# Review of a nanobody against an FeS cluster biogenesis domain-containing protein

The starting design is a 113-residue nanobody that sits across a helix, nearby strands and loops of its target, an FeS cluster biogenesis domain-containing protein. Every structure and binding outcome here comes from computation, not experiment.

Target sequence: MIADNIIIMMCITDEATGIIQEMQKEMTPDLYLTLFSGGVGCGAPVIKLEMKPALEDDIIENISGFEIRIRPAIMKFLPDAEILVEDTFWGKKLKVKTVYGCR

Starting design: DVQLVESGGGLVQPGGSLRLSCAASESSIRFKAIAWYRQGPGEQRELVAVIGFLGDIKYADSVKGRFTISRDNAKNMVYLLMSNLRPEDTAVYYCNREGEDPWGQGTQVTVSS

In silico complex, binder last:
């Protein structure tokens, strides 16, 4: 049902796919790959993808072959978002780039 | 909320070795970069070593070849193996998650004859 299976038009770069695969090799039975708000920037949530404990109202989607949990409050910001890799001082990290907020 | 505890410091002679430990209370630590810092008497805190989420490692020039950072994700531990210690390595050593608050109390390393 379309209402129960919100179609998420997101893409994941090849480099980000590799990092997600490495994250999922770890045995972390209580942590799940999750899209959530890491704060607010430029009038929109700063969306992040990290391993987090499940919440009961999480929405579960398959995105590019990965099972990803989504906090409901950010669902409306996900269309056309891209999951990519950012080089930071702390090393390579996943970044979620949306069509909203700061780039 | 302090989630990282430093231990393993002590008094050691020049040329000696110590292994510092950084203990975490939960497995989420394995998905973050962990860094060791040190602060000598009257000095600013300085970065010593970083181990990234994917295992990529950086060292300060002053410790390259003498210090080794590693992590054991099964035990939620990060280590700093310090070899060929020198008096200038005397400091309080801290482990920290990507520079974020809070900071632990640290563990004292004293290199003296």
């Amino acid at each position: 049902m379309i209402a129960d299976n919100i179609i998420i038009m997101m893409c994941i770069t090849d480099e980000a796919t590799g990092i997600i695969q490495e994250m999922q090799k770890e045995m972390t039975p209580d942590l799940y790959l999750t899209l959530f708000s890491g704060g607010v920037g430029c009038g929109a949530p700063v969306i992040k993808l990290e391993m987090k404990p499940a919440l009961e109202d999480d929405i579960i989607e398959n995105i590019s072959g990965f099972e990803i949990r989504i906090r409901p409050a950010i669902m409306k910001f996900l269309p056309d978002a891209e999951i990519l890799v950012e080089d930071t001082f702390w090393g390579k990290k996943l970044k979620v780039k949306t069509v909203y907020g700061c780039r | 909320d302090v989630q990282l505890v430093e231990s393993g410091g002590g008094l050691v002679q020049p040329g000696g070795s110590l292994r510092l430990s950084c203990a975490a209370s939960e497995s989420s630590i394995r998905f973050k970069a962990i860094a060791w810092y040190r602060q000598g008497p009257g000095e600013q805190r300085e970065l010593v070593a970083v181990i990234g989420f994917l295992g990529d490692i950086k060292y300060a020039d002053s410790v390259k070849g003498r210090f080794t950072i590693s992590r054991d994700n099964a035990k939620n531990m990060v280590y700093l193996l310090m070899s060929n210690l020198r008096p200038e390595d005397t400091a309080v050593y801290y482990c920290n998650r990507e520079g974020e608050d809070p900071w632990g109390q640290g563990t004292q390393v004293t290199v003296s004859s």

Residues are numbered sequentially along each chain, not by an antibody scheme. In the binder's CDR1, Phe31 lies among target Met23, Glu26, Thr28, Leu31 and Met51, Arg30 forms a salt bridge with target Glu26, and Lys32 sits near target Lys93. From CDR2, Phe53 meets target Met23, and Leu54 meets target Ile19 and Glu22.

Binder Ala33, Val50 and Glu98 gather around Trp90 in a target loop, while binder Leu47 and Lys58 engage the neighboring Phe89. Glu98, in CDR3, also pairs with target Lys93. Each design is made from, and compared with, the best one so far, called the template.

Design 1. With G52L, predicted affinity increases. Binder Gly52 in CDR2 only grazes target Trp90, whereas leucine rests against it, probably filling space beside the indole ring. Binder Phe53 also reaches target Glu22, and binder Glu98 gains a backbone hydrogen bond with Trp90. This design becomes the template.

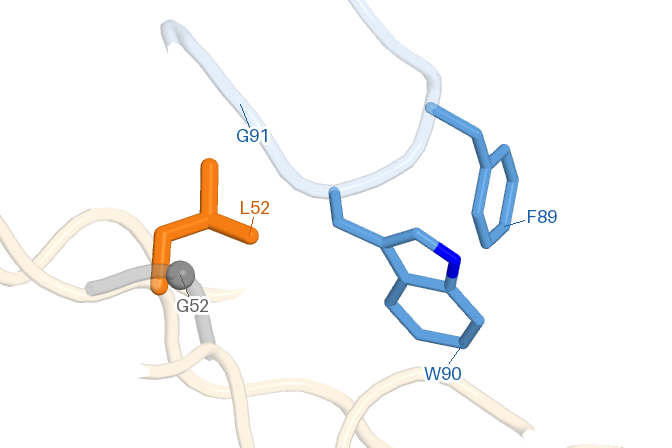
G52L beside target Phe89, Trp90 and Gly91, with the old side chain gray, the new one orange and target residues blue. In every panel, a dashed line is a polar contact in that particular model; only those that persist from model to model count as bonds in the text.

Design 2. A33P is predicted to impair binding severely. Both alanine and proline at this CDR1 position contact target Trp90, and binder Lys32 is no longer close to the like charge of target Lys93, so the contacts do not explain the loss. Proline may distort the backbone, since it restricts rotation and lacks an amide hydrogen.

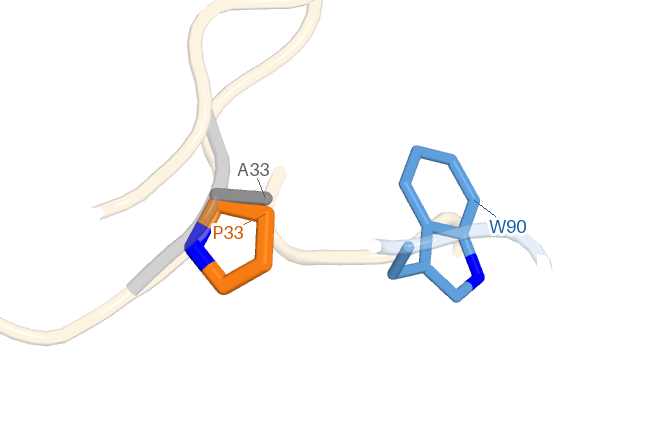
A33P beside target Trp90.

Design 3. F31P+E98D sharply decreases predicted affinity. The nanobody cannot be placed reliably, so its new contacts are unknown. Proline removes the binder ring that lay among target Met23, Met51 and their neighbors, while aspartate shortens the side chain that reached target Trp90 and Lys93. Either swap, or both, could be responsible.

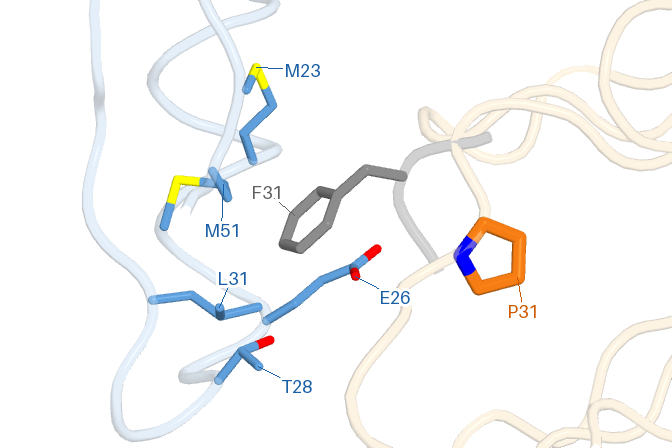
F31P with target Met23, Glu26, Thr28, Leu31 and Met51.

Design 4. For R30G+G99L, predicted affinity decreases greatly. Glycine gives up binder Arg30's salt bridge to target Glu26, its hydrogen bond to the Met27 backbone and its contact with Thr28. In CDR3, Leu99 leans on target Trp90, which glycine hardly reached, but binder Glu98 loses its backbone hydrogen bond there. The added nonpolar contact apparently cannot offset these losses.

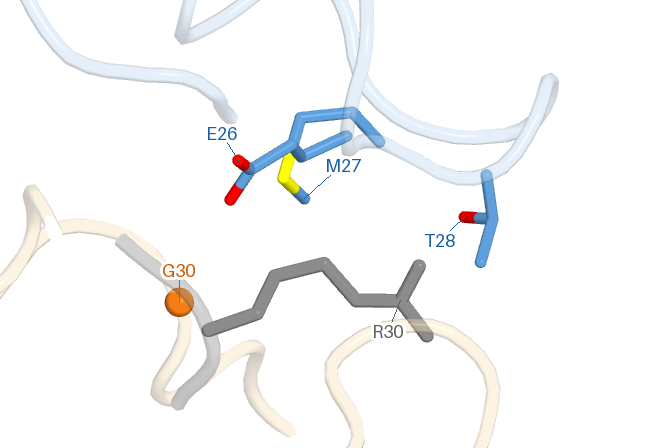
R30G with target Glu26, Met27 and Thr28.

Design 5. R30Y+F53Y is predicted to impair binding. Binder Tyr30 lies against target Thr28 and Leu31, but lacks arginine's charge pairing with Glu26 and its hydrogen bond to Met27. Binder Tyr53 leaves target Glu22 and Met23 and only brushes Glu26. Both swaps seem to loosen the hold on the helix, although binder Phe31 gains a backbone hydrogen bond with target Lys93.

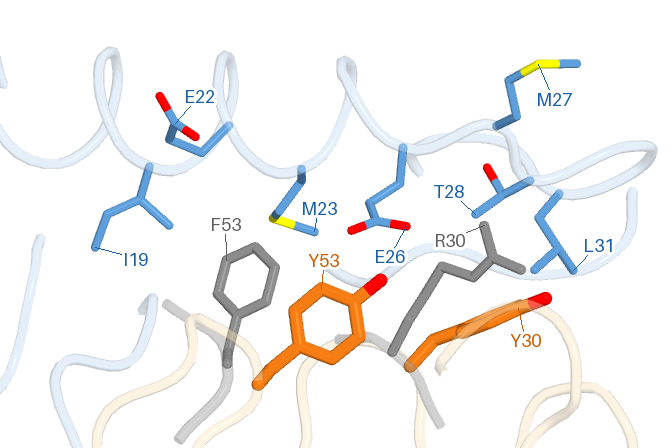
R30Y+F53Y with target Ile19, Glu22, Met23, Glu26, Met27, Thr28 and Leu31.

Design 6. F31L brings a large decrease in predicted affinity. The binder's new leucine keeps target Glu26 and Met51 but no longer reaches target Met23, Thr28 or Leu31, and binder Arg30 also parts from Thr28. Hydrophobicity alone seems insufficient here, with the broad phenyl ring spanning a patch that leucine only partly covers.

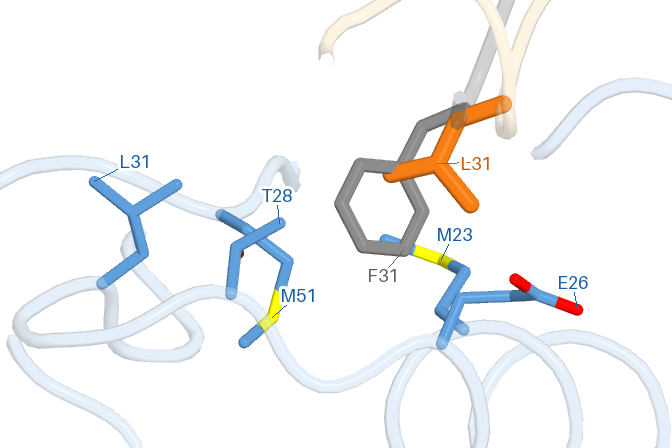
F31L with target Met23, Glu26, Thr28, Leu31 and Met51.

Design 7. With F31I, predicted affinity decreases. Isoleucine retains target Met23, Glu26 and Met51 but loses target Thr28 and Leu31. Next door, binder Arg30 trades its Glu26 salt bridge and Met27 hydrogen bond for a bond to the Glu26 backbone. The shape of binder residue 31 may therefore also influence how its neighbor sits.

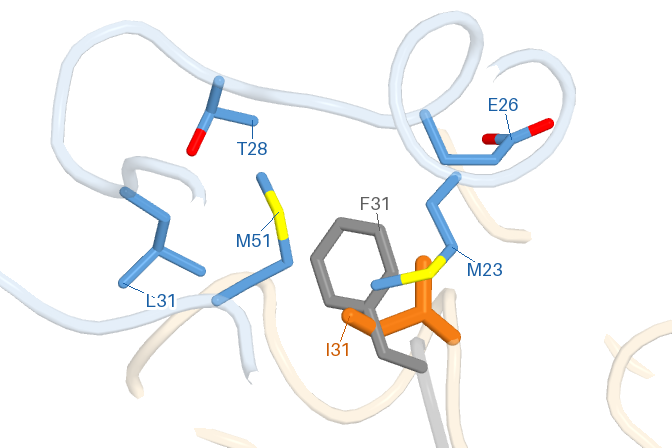
F31I with target Met23, Glu26, Thr28, Leu31 and Met51.

Design 8. F53Y alone is predicted to impair binding. The CDR2 tyrosine stays against target Met23 and hydrogen-bonds to its backbone, but both it and binder Leu54 lose contact with target Glu22. Accommodating the hydroxyl probably costs more in fit along the helix than the new bond returns.

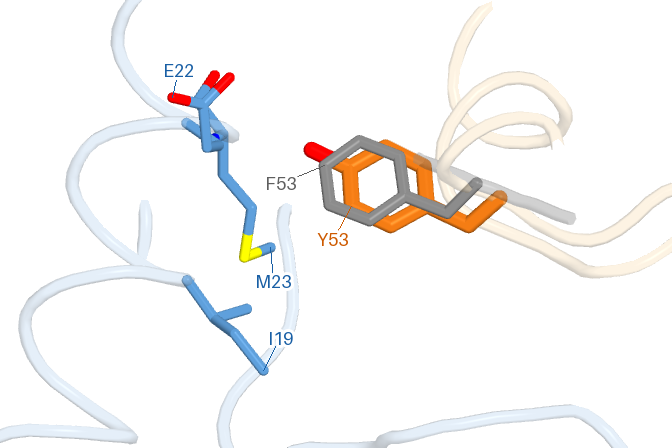
F53Y with target Ile19, Glu22 and Met23.

Design 9. L52T+I57L is predicted to improve binding. Binder Thr52 keeps target Trp90 and adds Gly91, while binder residue 57 makes no lasting target contact in either form. Binder Val50 now meets target Phe89, and framework Asn73 meets target Glu26, though binder Arg30 fits less closely against that glutamate. The smaller threonine may let the target loop settle closer, but the swaps are not separated. Both enter the template.

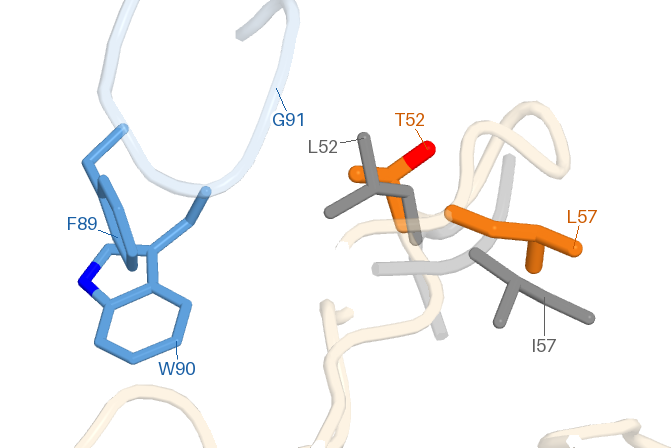
L52T+I57L with target Phe89, Trp90 and Gly91.

Design 10. With A33S+V50G, predicted affinity decreases steeply. No dependable binding arrangement emerges. In the template, binder Ala33 and Val50 offer a nonpolar surface to target Trp90, and Val50 also supports target Phe89. Making one position polar while removing the other side chain plausibly dismantles that surface.

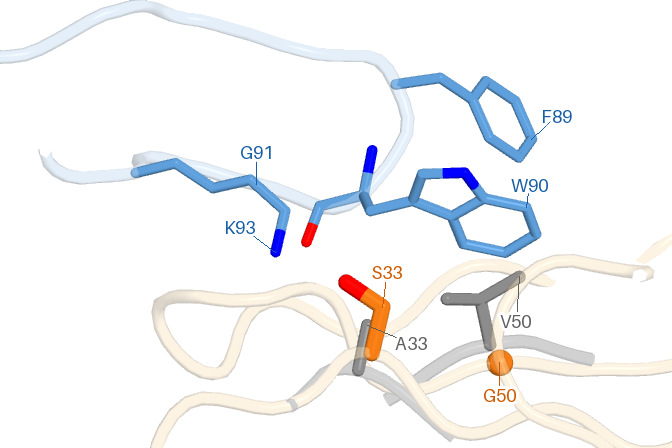
A33S+V50G laid onto the earlier design's pose, with target Phe89, Trp90, Gly91 and Lys93.

Design 11. I29F+K32H leaves predicted affinity essentially unchanged. In the current template, binder Lys32 forms a salt bridge with target Glu50 but also lies near target Lys93. Histidine scarcely reaches either, so lost attraction and relieved repulsion may cancel. Binder residue 29 has no stable contact before or after. Elsewhere, binder Ser27 gains a hydrogen bond to target Thr28, binder Arg30 shifts its bond from the Met27 backbone to that of Glu26, and both Arg30 and binder Phe31 leave Thr28. Neither swap is kept.

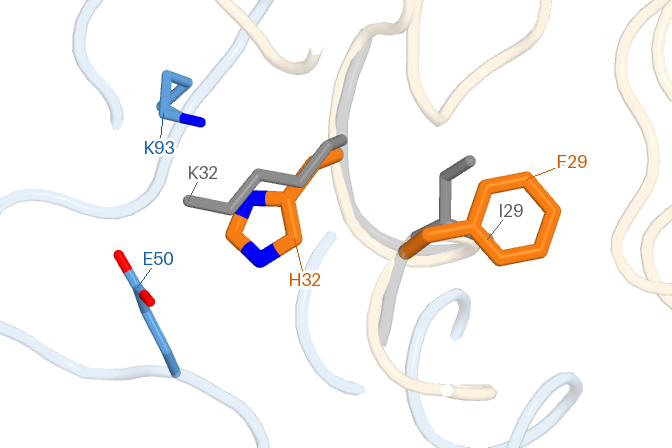
I29F+K32H with target Glu50 and Lys93.

Design 12. I29Y+K32Y increases predicted affinity. Binder Tyr32 lies against target Glu50 and hydrogen-bonds to it, without putting a positive charge near target Lys93. Binder Tyr29 has no persistent target contact. The surrounding CDR1 contacts change just as in design 11, which points to Tyr32 as the likelier contributor, although an indirect effect of Tyr29 remains possible. Both swaps join the template.

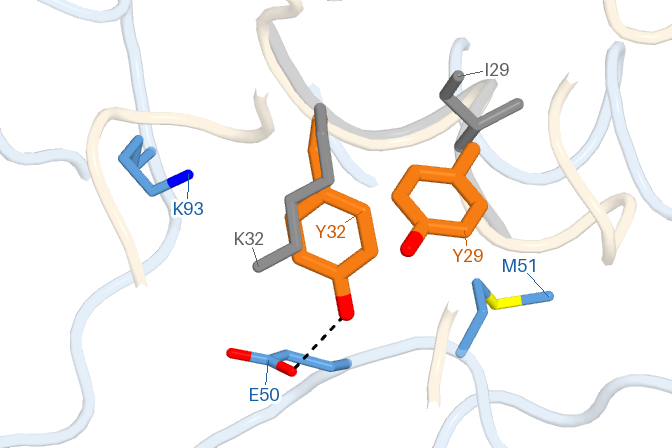
I29Y+K32Y with target Glu50, Met51 and Lys93.

Design 13. F31Y+E98D is predicted to impair binding greatly. Binder Tyr31 keeps target Met23 and Met51 and adds hydrogen bonds to target Thr28 and the Glu26 backbone, while binder Ser27 and Arg30 lose their bonds to those same partners. Binder Asp98 retains the salt bridge to target Lys93 but loses the backbone bond with Trp90, which also slips from binder Thr52. The hydroxyl may merely displace existing bonds while the shorter acid loosens the target loop.

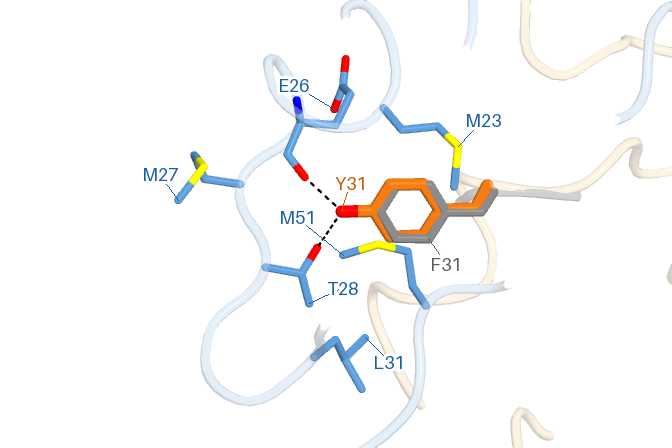
F31Y with target Met23, Glu26, Met27, Thr28, Leu31 and Met51.

Design 14. After S27A+S28T, predicted affinity holds about level. Binder Ala27 cannot make serine's hydrogen bond to target Thr28, while binder Thr28 touches target Leu31 as its predecessor did. Binder Leu54 picks up target Lys92. This stretch of CDR1 appears to tolerate small substitutions, and the template stays as it is.

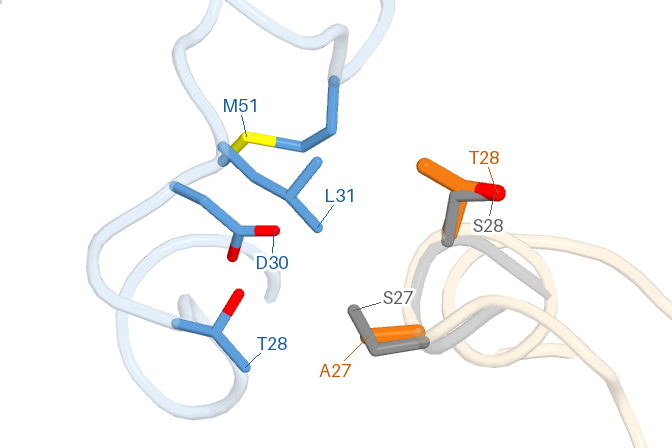
S27A+S28T with target Thr28, Asp30, Leu31 and Met51.

Design 15. Y29A+T52G causes a large decrease in predicted affinity. Binder Gly52 loses target Gly91 and only skims Trp90, which also loses its contact with binder Ala35 and its backbone bond with binder Glu98. This agrees with design 1, where a side chain at 52 is favored. Binder Ala29 makes no firm target contact, yet might affect CDR1 shape, since binder Tyr32 no longer rests against target Glu50. A new salt bridge from binder Arg97 to Glu50 does not compensate.

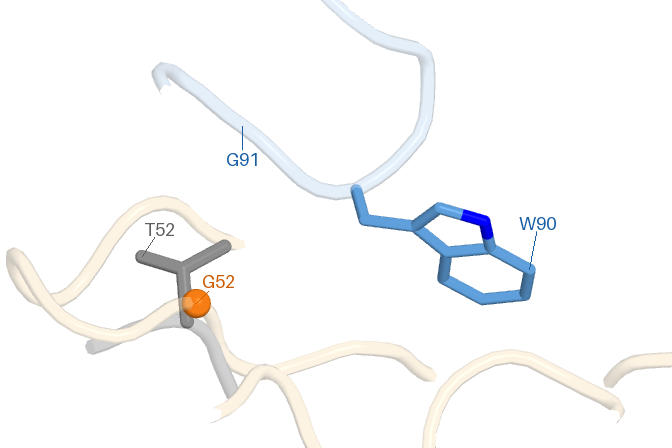
T52G with target Trp90 and Gly91.

Design 16. With F31H+T52M, predicted affinity decreases. Binder His31 keeps target Met23 and Met51 and bonds to the Met23 backbone, but loses Glu26. Binder Met52 holds target Trp90 without Gly91, and binder Ser27 and Arg30 lose their hydrogen bonds. A smaller, more polar ring may suit the methionines less well, and the long side chain at 52 may fit the loop less neatly.

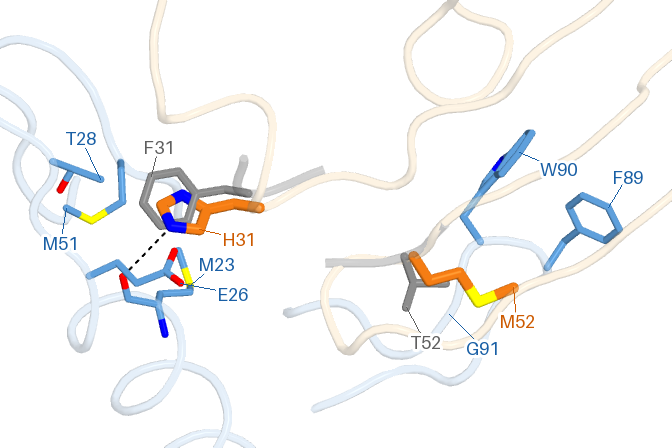
F31H+T52M with target Met23, Glu26, Thr28, Met51, Phe89, Trp90 and Gly91.

Design 17. F31L, now on the current template, is predicted to impair binding. Leucine touches target Met23, Glu26 and Met51, just as phenylalanine does. The losses fall on its neighbors: binder Ser27, Arg30 and Tyr32 give up hydrogen bonds to target Thr28, Glu26 and Glu50, respectively. The phenyl ring may help position the whole of CDR1.

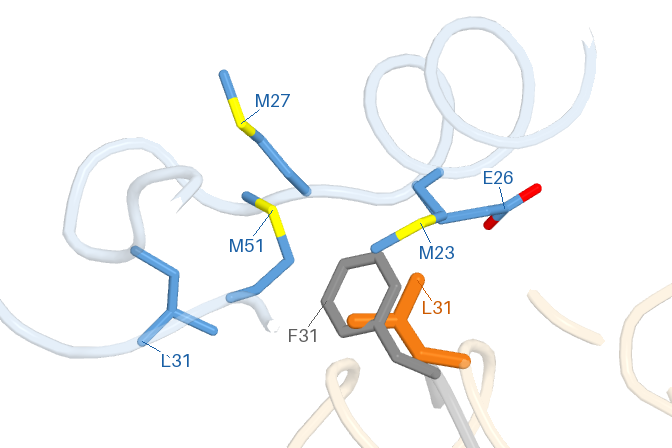
F31L with target Met23, Glu26, Met27, Leu31 and Met51.

Design 18. For S27F+R30A, predicted affinity decreases sharply. Binder Ala30 still touches target Glu26 but makes neither the salt bridge nor the bond to its backbone. Binder Phe27 loses the hydrogen bond to target Thr28 and finds no stable replacement. Since design 14 tolerates losing that bond, the missing arginine is the likelier cause, though bulk at 27 may contribute.

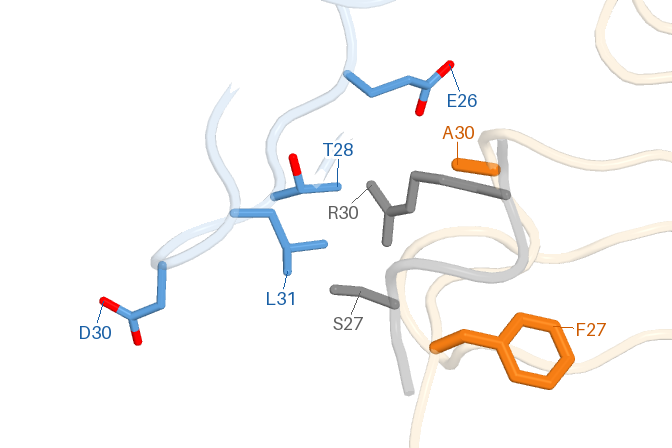
S27F+R30A with target Glu26, Thr28, Asp30 and Leu31.

Design 19. Y32L decreases predicted affinity. Binder Leu32 has no lasting contact with the target, so both tyrosine's hydrogen bond and its close fit against target Glu50 disappear. Leucine is also uncharged, which suggests that tyrosine offers more than relief from repulsion by target Lys93.

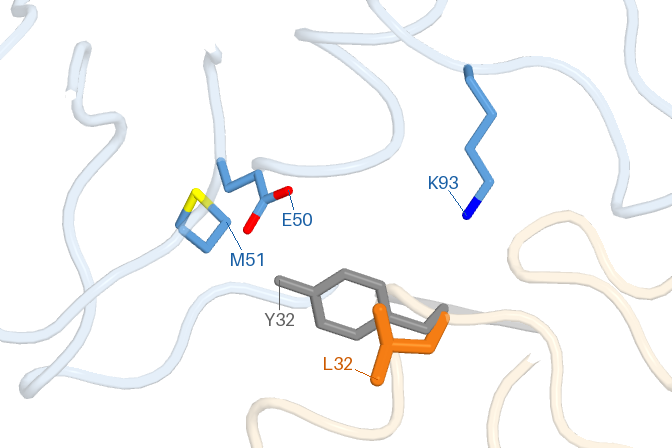
Y32L with target Glu50, Met51 and Lys93.

The best design overall is design 12, which carries I29Y+K32Y+G52T+I57L relative to the start. Its predicted affinity is far higher than that of the starting design, and its interface is modelled with confidence.

Final design: DVQLVESGGGLVQPGGSLRLSCAASESSYRFYAIAWYRQGPGEQRELVAVITFLGDLKYADSVKGRFTISRDNAKNMVYLLMSNLRPEDTAVYYCNREGEDPWGQGTQVTVSS

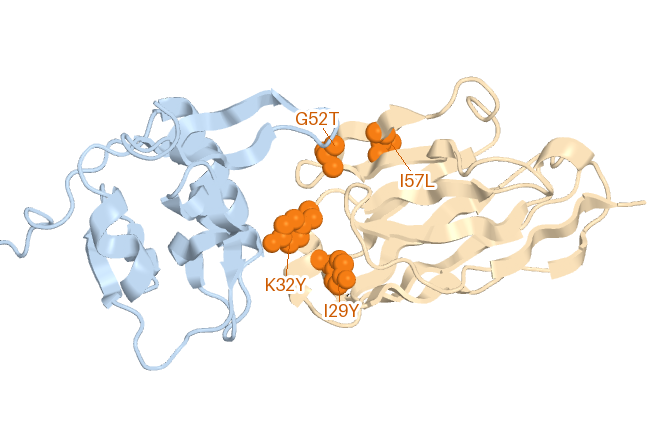
The whole final complex, with the target pale blue, the binder pale orange and side chains that differ from the start as orange spheres.

Around the target's helix and strands, the predictions favor arginine at binder position 30 to pair with target Glu26, phenylalanine at 31 to cover target Met23 and Met51, and tyrosine at 32 to engage target Glu50. Phenylalanine is preferred to tyrosine at binder position 53, against target Glu22 and Met23. Around target Phe89, Trp90 and Gly91, they favor a compact surface of binder Ala33, Val50 and Thr52, with binder Glu98 reaching Trp90 and Lys93. The preferences at 30, 50 and 98, and for threonine over leucine at 52, rest on paired swaps and are less certain.

The predictions disfavor removing the binder's Arg30, replacing the rings at 31 or 32 with aliphatic side chains, and placing proline at 33 or glycine at 50 or 52. Designs with polar rings at 31 or aspartate at 98 also have lower predicted affinity, while small swaps at 27 and 28 appear tolerated. An extra hydrogen bond is not predicted to help where it comes at the cost of the close fit and bonds already in place.